# Substitutions in a minibinder against acylphosphatase

The target is acylphosphatase, with the sequence: MNESHKSKGLHLMGEPEELKSVHIVVKGKVQAVGFRYFTWQTANVYRISGWVRNRIDGSVEIAAEGEKSDIHQFVKTIKKGSPFSRISNVSIYEYSEPRNYTQFEIRNSD

The 63-residue starting binder has the sequence: MVEIITDKNGNKYLAYREGNNPPQLEFPLEDFIPPDEQLTPEEREAIFKYYDKEFKKSWKLLQ

The predicted pose of the binder on its target:
């Protein structure tokens, strides 16, 4: 049985994946512990566009956009944190409209 | 292999390169080691060894 042939037709003729766009604020020991790199790496794994930056208050701010299932996996992985981080809180807001980011970038601190 | 590089303005980066190529990945050093953090040589080496493997994975992912 060749399962790869079943998915090709769906990909070419399927309905567009709905883009989900979220804003995430992560609090805890999350700066200077590789968290922006971890977020960038995770975004590349799940094909997420957007950005990550450090906030002056010590939190990390993330904008993330992608297919609904990819956003779910992205958020799940972010909540695990980088190996040197310690997360105390994760706040998530979903935008009503896509933001239409084209890449995932690490932004400078505000 | 990861290494620390410094730009002309004095900014430091953790950089990954393969062979004699220019660095393929660079990230601000302060993302990994706070400027005022005192690390033993052993702790610093452990961080570099960890990110040597992680940057290699990230570079392969981007290919």

All structures and binding outcomes reported here are computed predictions, not measurements.

## Round 1: tyrosine 50 to phenylalanine, phenylalanine 55 to glutamine, leucine 61 to lysine, leucine 62 to valine

All four positions lie in the binder's helix. Tyr50 rests against target Pro83 and Phe84, Phe55 against target Tyr37, Leu61 against target Asn44 and Val45, and Leu62 against target Trp40. After these substitutions, the binder is predicted to show a large loss in affinity relative to the starting design, which remains the current lead.

The variant cannot be placed reliably on the target. Polar or shorter side chains probably weaken the helix's hydrophobic face, although no single substitution can be blamed.

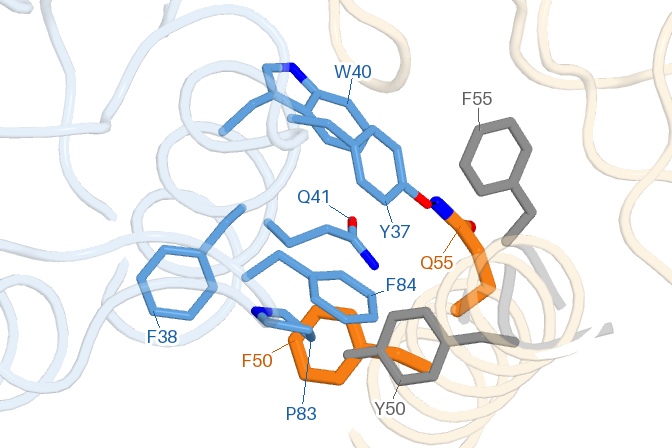
Tyrosine 50 to phenylalanine and phenylalanine 55 to glutamine, with old side chains gray, new ones orange, and target residues including Tyr37, Pro83 and Phe84 blue. Dashes in these pictures mark polar contacts in a single prediction; some don't hold up in repeat predictions, and the text doesn't count them.

## Round 2: phenylalanine 27 to valine

Phe27, on the binder's third strand, contacts target Tyr37, Trp40 and Ile106. Scoring valine here suggests much poorer binding to the target, and the lead stands.

No dependable bound structure emerges. Valine likely lacks the reach and broad surface with which a phenyl ring spans this largely aromatic patch.

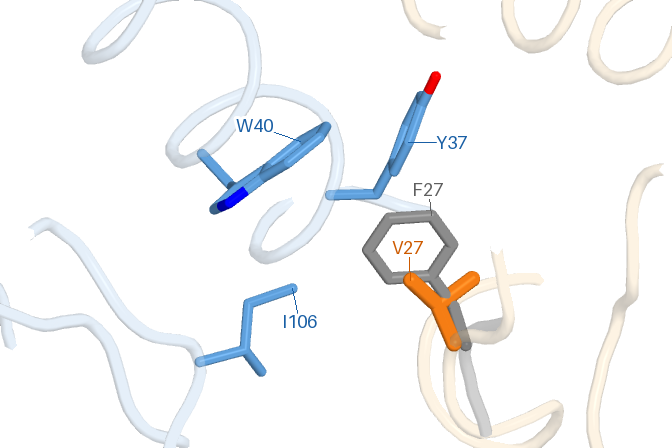
Phenylalanine 27 to valine beside target Tyr37, Trp40 and Ile106.

## Round 3: phenylalanine 27 to isoleucine, serine 58 to threonine

Binder Phe27 shares target Tyr37 and Trp40 with the binder's helical Ser58, which also hydrogen-bonds to target Tyr37 and Gln41. In our computational screen, this pair of substitutions is predicted to weaken binding, so neither is kept.

The binding mode is uncertain. Isoleucine may, like valine, be a poor replacement for the ring, but its effect is not separated from that of threonine.

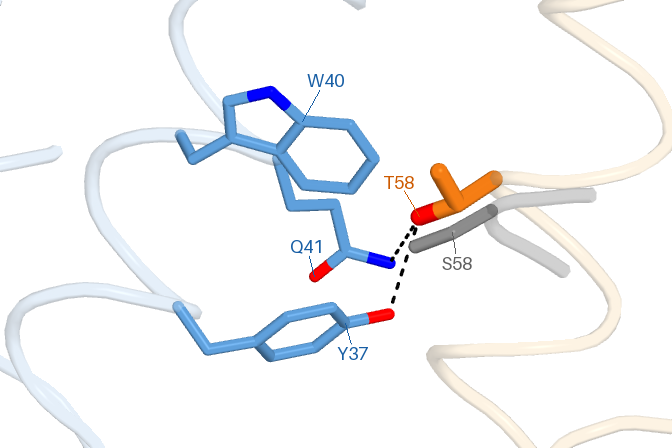
Serine 58 to threonine beside target Tyr37, Trp40 and Gln41.

## Round 4: glutamate 26 to alanine, aspartate 31 to phenylalanine

Binder Glu26, on the third strand, has no persistent target contact. Asp31, in the following loop, forms a salt bridge with target Arg36 and main-chain hydrogen bonds with target Val33 and Gly34. After both substitutions, the binder is expected to show a gain in affinity, and it becomes the current lead.

Phe31 keeps the main-chain bonds and lies against target Arg36 and Ile106, while Ala26 stays off the interface. Elsewhere, binder Glu54 gains a backbone hydrogen bond with target Gln41, Leu25 leaves target Trp40, and Ser58 stops packing against target Tyr37. Burial of the new ring may outweigh the lost salt bridge, though this round alone cannot assign the credit.

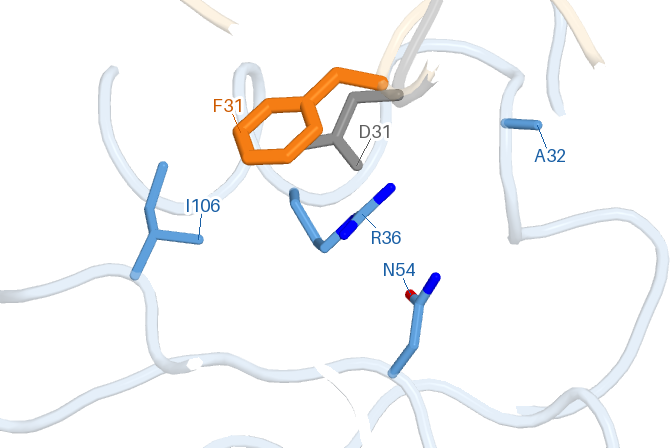
Aspartate 31 to phenylalanine beside target Ala32, Arg36, Asn54 and Ile106.

## Round 5: phenylalanine 27 to leucine, isoleucine 33 to methionine, tyrosine 50 to alanine, glutamate 54 to histidine

In the binder, Phe27 covers the target's aromatic patch and loop residue Ile33 grazes target Ala32. Tyr50 meets target Pro83 and Phe84, and Glu54 hydrogen-bonds with target Tyr37 and Gln41. Scoring the four substitutions suggests much poorer binding, and they are discarded.

The complex is not modelled with confidence. Removing two rings while altering a hydrogen-bonding residue plausibly loosens several parts of the interface at once.

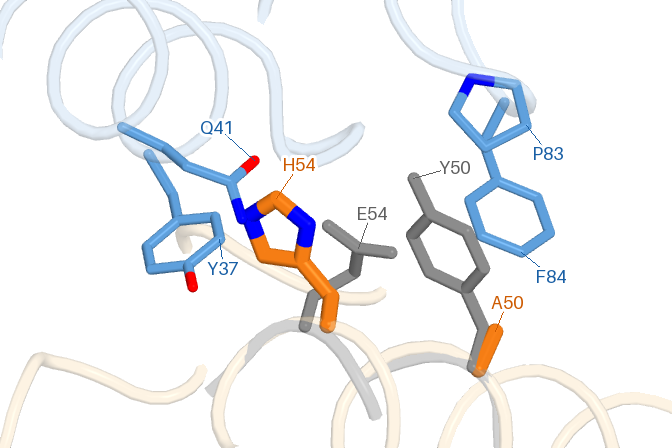
Glutamate 54 to histidine and tyrosine 50 to alanine, laid onto the earlier design's pose, with target Tyr37, Gln41, Pro83 and Phe84.

## Round 6: lysine 12 to glutamine

Lys12, on the binder's second strand, makes no lasting contact with the target. In our computational screen, glutamine is predicted to leave binding about unchanged, and the lead keeps lysine.

Gln12 also stays clear of the target, which probably explains why losing the charge matters little.

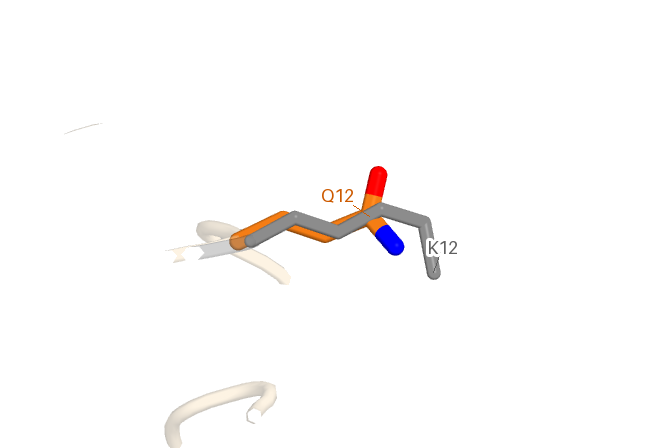
Lysine 12 to glutamine, with no target residue close enough to draw.

## Round 7: phenylalanine 31 to aspartate

This substitution restores the original residue in place of binder Phe31, which touches target Arg36 and Ile106. After the reversal, the binder is predicted to show a loss in affinity relative to the current lead, so Phe31 stays.

Asp31 retains the main-chain bonds and recovers the salt bridge, but loses the ring's packing. Because binder Ala26 is unchanged, the comparison isolates position 31. Covering the target's arginine and neighbouring isoleucine appears more valuable than pairing charges, perhaps because water competes for a surface salt bridge.

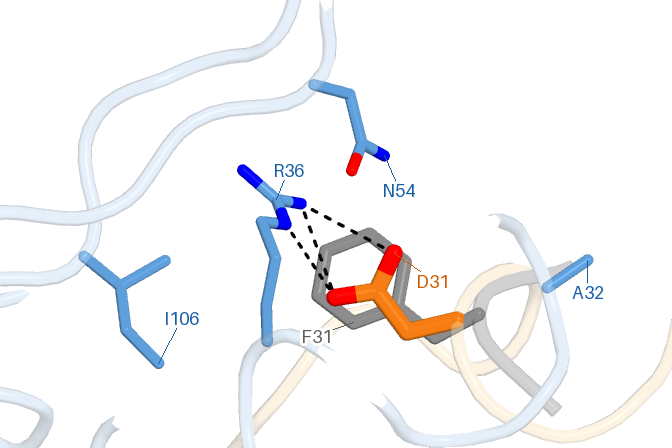
Phenylalanine 31 to aspartate beside target Ala32, Arg36, Asn54 and Ile106.

## Round 8: isoleucine 47 to leucine

In the current lead, Ile47 of the binder's helix touches target Phe84. Scoring leucine here suggests better binding, and the substitution is carried forward.

Leu47 has no stable target contact, so the contacts do not explain the gain. Leucine generally suits helices better than β-branched isoleucine and may steady the binder's own fold.

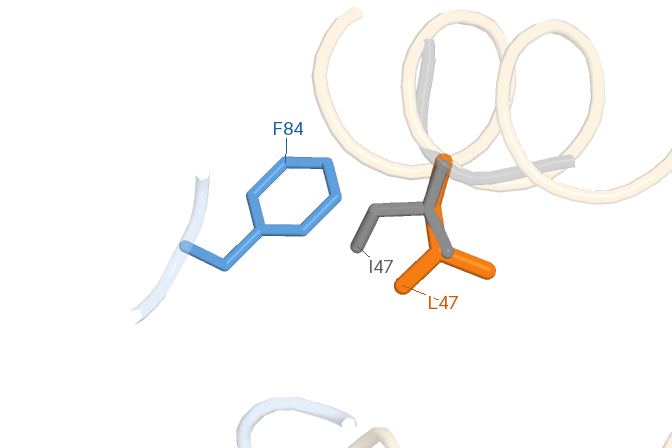
Isoleucine 47 to leucine beside target Phe84.

## Round 9: asparagine 21 to lysine

Asn21 sits in a binder loop without a regular partner on the target. In our computational screen, lysine is predicted to leave binding essentially as it is, and it is not adopted.

Lys21 finds no partner either, so the added charge is probably too remote to matter.

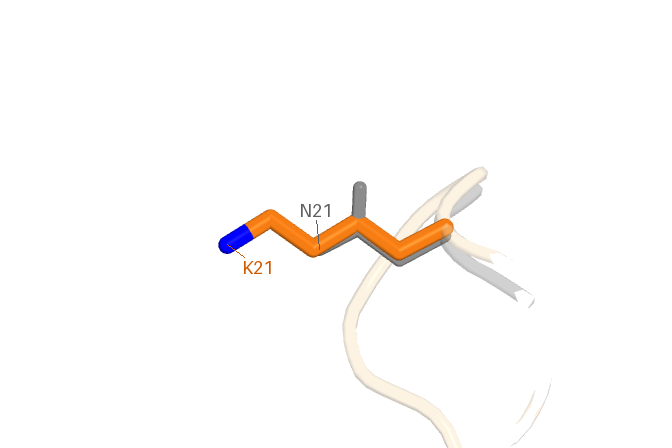
Asparagine 21 to lysine, with no target residue near enough to show.

## Round 10: proline 34 to lysine, phenylalanine 48 to leucine, phenylalanine 55 to methionine, serine 58 to alanine

Binder loop residue Pro34 rests on target Ala32. Along the binder's helix, Phe48 is off the interface, Phe55 meets target Tyr37, and Ser58 touches target Trp40 while hydrogen-bonding to target Tyr37 and Gln41. After these substitutions, the binder shows a modelled gain in affinity, and all four enter the current lead.

Lys34 only brushes target Ala32, and Leu48 remains out of contact. Met55 keeps the contact with target Tyr37 and Ala58 that with target Trp40, so the serine's hydrogen bonds seem dispensable in this setting. Binder Glu30 also gains a salt bridge with target Arg36, which may add charge pairing to the packing supplied by binder Phe31. The individual contributions are unresolved.

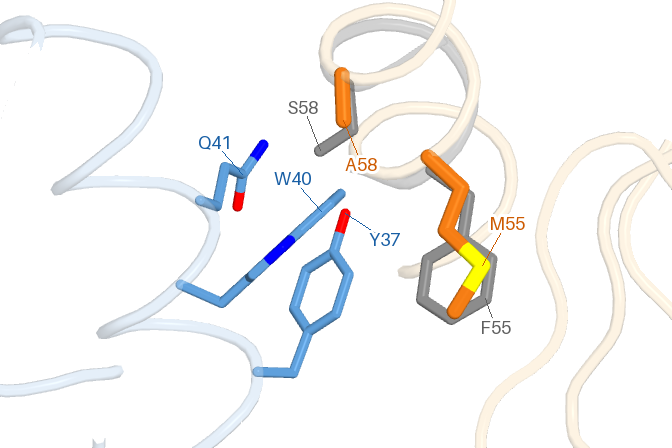
Serine 58 to alanine and phenylalanine 55 to methionine beside target Tyr37, Trp40 and Gln41.

## Round 11: glutamate 30 to aspartate, phenylalanine 31 to leucine, lysine 34 to alanine, glutamate 54 to phenylalanine

Binder Glu30 and Phe31 both engage target Arg36, Lys34 skims target Ala32, and Glu54 hydrogen-bonds with target Tyr37 and Gln41. Scoring this combination suggests much poorer binding, leaving the lead unchanged.

No trustworthy placement is found. Shorter loop side chains may grip the target's arginine less well, and phenylalanine cannot reproduce glutamate's side-chain hydrogen bond.

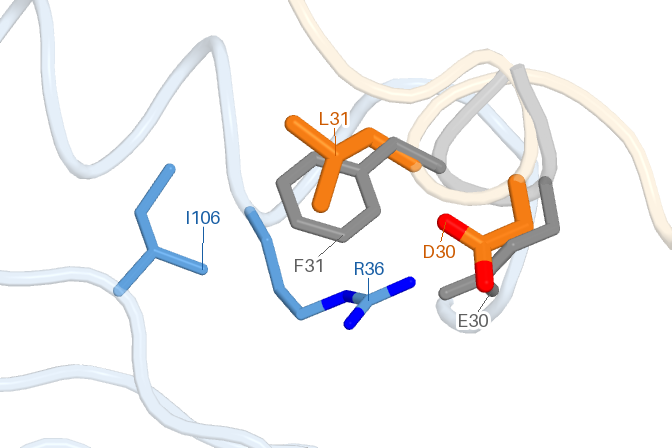
Phenylalanine 31 to leucine and glutamate 30 to aspartate beside target Arg36 and Ile106.

## Round 12: phenylalanine 31 to aspartate, lysine 34 to leucine

In the binder's loop, Phe31 covers target Arg36 and Ile106, while Lys34 lies at the edge of target Ala32. In our computational screen, these substitutions are predicted to weaken binding greatly, and both are dropped.

The bound arrangement is unresolved. The direction agrees with round 7, and the larger loss could reflect either Leu34 or repulsion between binder Asp31 and Glu30.

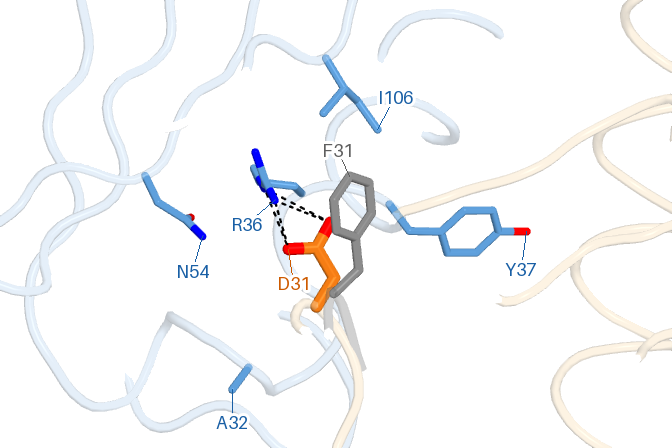
Phenylalanine 31 to aspartate among target residues including Arg36, Tyr37 and Ile106.

## Round 13: phenylalanine 27 to leucine, phenylalanine 31 to glutamate

Both binder rings contact target Ile106, with Phe27 also reaching target Tyr37 and Trp40, and Phe31 target Arg36. After their replacement, the binder is expected to show a large loss in affinity, and the lead is retained.

The variant has no convincing position on the target. Losing both rings probably uncovers much of this hydrophobic surface, consistent with the separate losses in rounds 2 and 7.

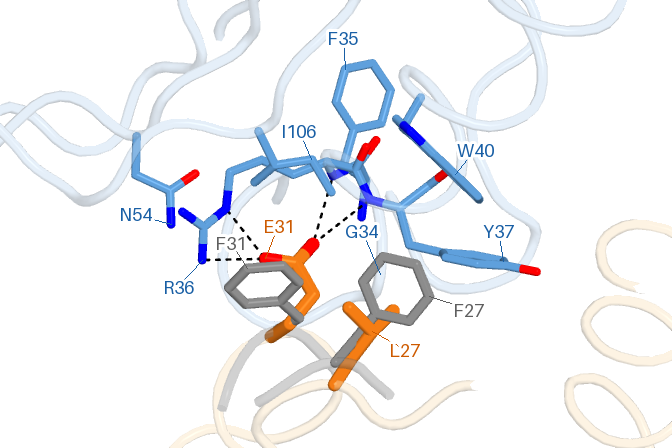
Phenylalanine 31 to glutamate and phenylalanine 27 to leucine among target residues including Arg36, Tyr37, Trp40 and Ile106.

## Round 14: glutamate 30 to aspartate, lysine 34 to proline, leucine 48 to phenylalanine, methionine 55 to phenylalanine

Binder Glu30 pairs with target Arg36, Lys34 grazes target Ala32, Leu48 has no steady partner, and Met55 meets target Tyr37. Scoring these substitutions, three of which restore starting residues, suggests much poorer binding. None is kept.

Pro34 and Phe55 resume their original contacts, but Asp30 makes only glancing contact with target Ala32 and Arg36. Binder Glu54 now leans on target Tyr37 and loses its hydrogen bonds with target Gln41. Aspartate may be too short for the salt bridge, and the lost polar contacts plausibly contribute, though neither effect is isolated.

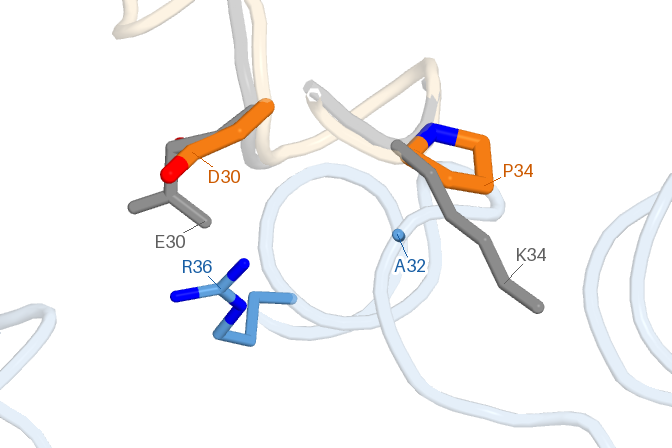
Glutamate 30 to aspartate and lysine 34 to proline beside target Ala32 and Arg36.

## Round 15: methionine 55 to valine

Met55 extends from the binder's helix to target Tyr37. In our computational screen, valine is predicted to weaken binding sharply, so methionine stays.

Val55 still touches that tyrosine, but binder Phe27 loses contact with target Ile106. Methionine and phenylalanine both serve at position 55 in leads, so a short, β-branched side chain may support the helix or the surrounding packing less well.

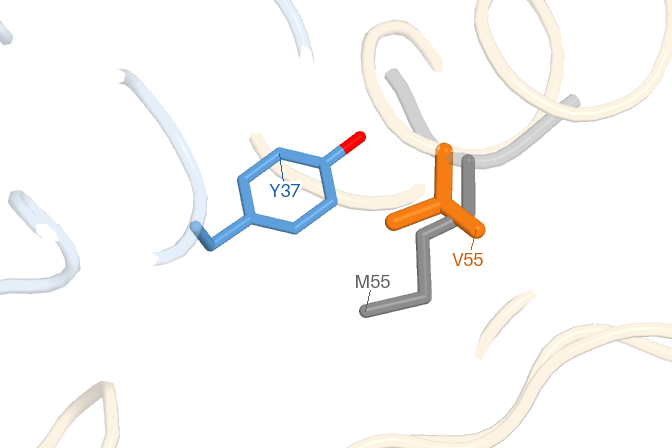
Methionine 55 to valine beside target Tyr37.

## Round 16: phenylalanine 27 to leucine, lysine 34 to isoleucine, alanine 58 to tyrosine, leucine 61 to valine

Binder Phe27 and Ala58 both adjoin target Trp40, Lys34 brushes target Ala32, and Leu61 lies against target Asn44 and Val45. After these substitutions, the binder shows a large computed loss in affinity, and the lead stands.

No reliable complex is obtained. Tyrosine may crowd the space that alanine or serine occupies, but the missing Phe27 ring or the shorter Val61 could also be responsible.

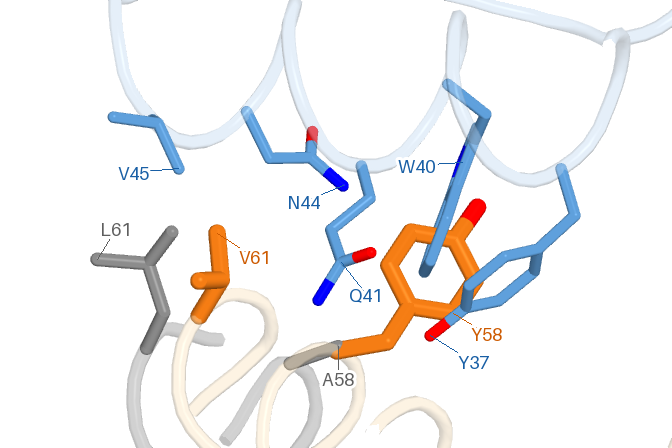
Alanine 58 to tyrosine and leucine 61 to valine, laid onto the earlier design's pose, with target residues including Trp40, Asn44 and Val45.

## Round 17: phenylalanine 27 to isoleucine, phenylalanine 31 to isoleucine, phenylalanine 32 to leucine, leucine 61 to threonine

Binder Phe27 and Phe31 share target Ile106, loop residue Phe32 covers target Gly34 and Tyr37, and Leu61 meets target Asn44 and Val45. Scoring this set suggests much poorer binding, and it is set aside.

The new contacts cannot be assigned with confidence. All three rings become aliphatic side chains, suggesting that hydrophobicity alone is insufficient, although Thr61 confounds that reading.

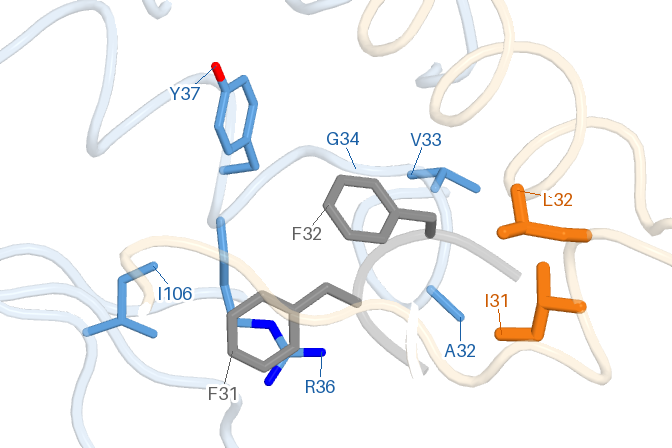
Phenylalanine 31 to isoleucine and phenylalanine 32 to leucine, laid onto the earlier design's pose, with target residues including Gly34, Arg36, Tyr37 and Ile106.

## Round 18: phenylalanine 31 to aspartate, leucine 48 to phenylalanine, methionine 55 to phenylalanine, alanine 58 to serine

Each substitution restores a starting residue. Binder Phe31 contacts target Arg36 and Ile106, Met55 target Tyr37, and Ala58 target Trp40, while Leu48 is off the interface. In our computational screen, the reversals are predicted to weaken binding, and the lead is unchanged.

Ser58 recovers its hydrogen bonds, and binder Glu54, Phe55 and Ser58 all lie against target Tyr37. Asp31 pairs with target Arg36 as binder Glu30 loses that salt bridge. Trading one charge pair for another probably leaves the loss of Phe31 uncompensated, though the other reversals may contribute.

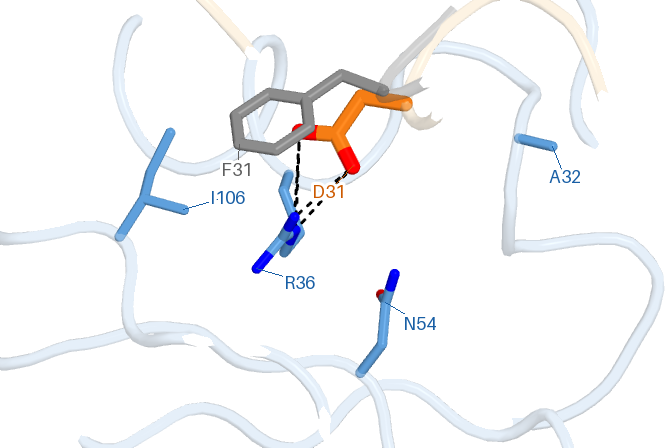
Phenylalanine 31 to aspartate with target Ala32, Arg36, Asn54 and Ile106.

## The final design and what the predictions favor

The best design is the lead from round 10, predicted to bind much better than the starting binder. It carries Ala26 and Phe31 from round 4, Leu47 from round 8, and Lys34, Leu48, Met55 and Ala58 from round 10.

Its sequence is: MVEIITDKNGNKYLAYREGNNPPQLAFPLEFFIKPDEQLTPEEREALLKYYDKEMKKAWKLLQ

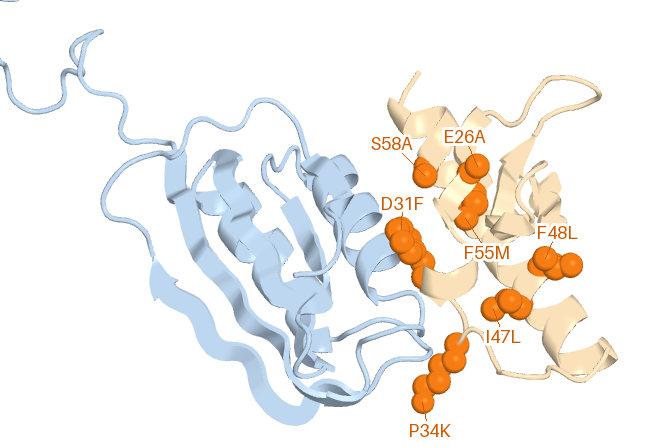
The whole final complex, with the target pale blue, the binder pale orange, and side chains that differ from the start as orange spheres.

The predictions favor aromatic coverage of target Arg36, Tyr37, Trp40 and Ile106. Single substitutions support phenylalanine at binder positions 27 and 31, and Phe32 extends this surface over target Gly34. The preferred loop combines main-chain hydrogen bonds from position 31 to target Val33 and Gly34 with a glutamate at position 30 that reaches target Arg36.

Along the binder's helix, the predictions favor leucine over isoleucine at position 47 and methionine over valine at 55. The best model also places Tyr50 and Tyr51 against target Phe84, hydrogen-bonds Glu54 to target Gln41, sets a small Ala58 and Leu62 against target Trp40, and rests Leu61 on target Asn44 and Val45. These preferences are less certain, since none is tested alone. The charge changes at binder positions 12 and 21 make little predicted difference.

The predictions argue against replacing the rings at positions 27 and 31 with smaller side chains, even where aspartate at 31 offers a salt bridge, and against valine at 55. More tentatively, they disfavor a shorter acid at 30, the loss of glutamate at 54 and a bulky residue at 58.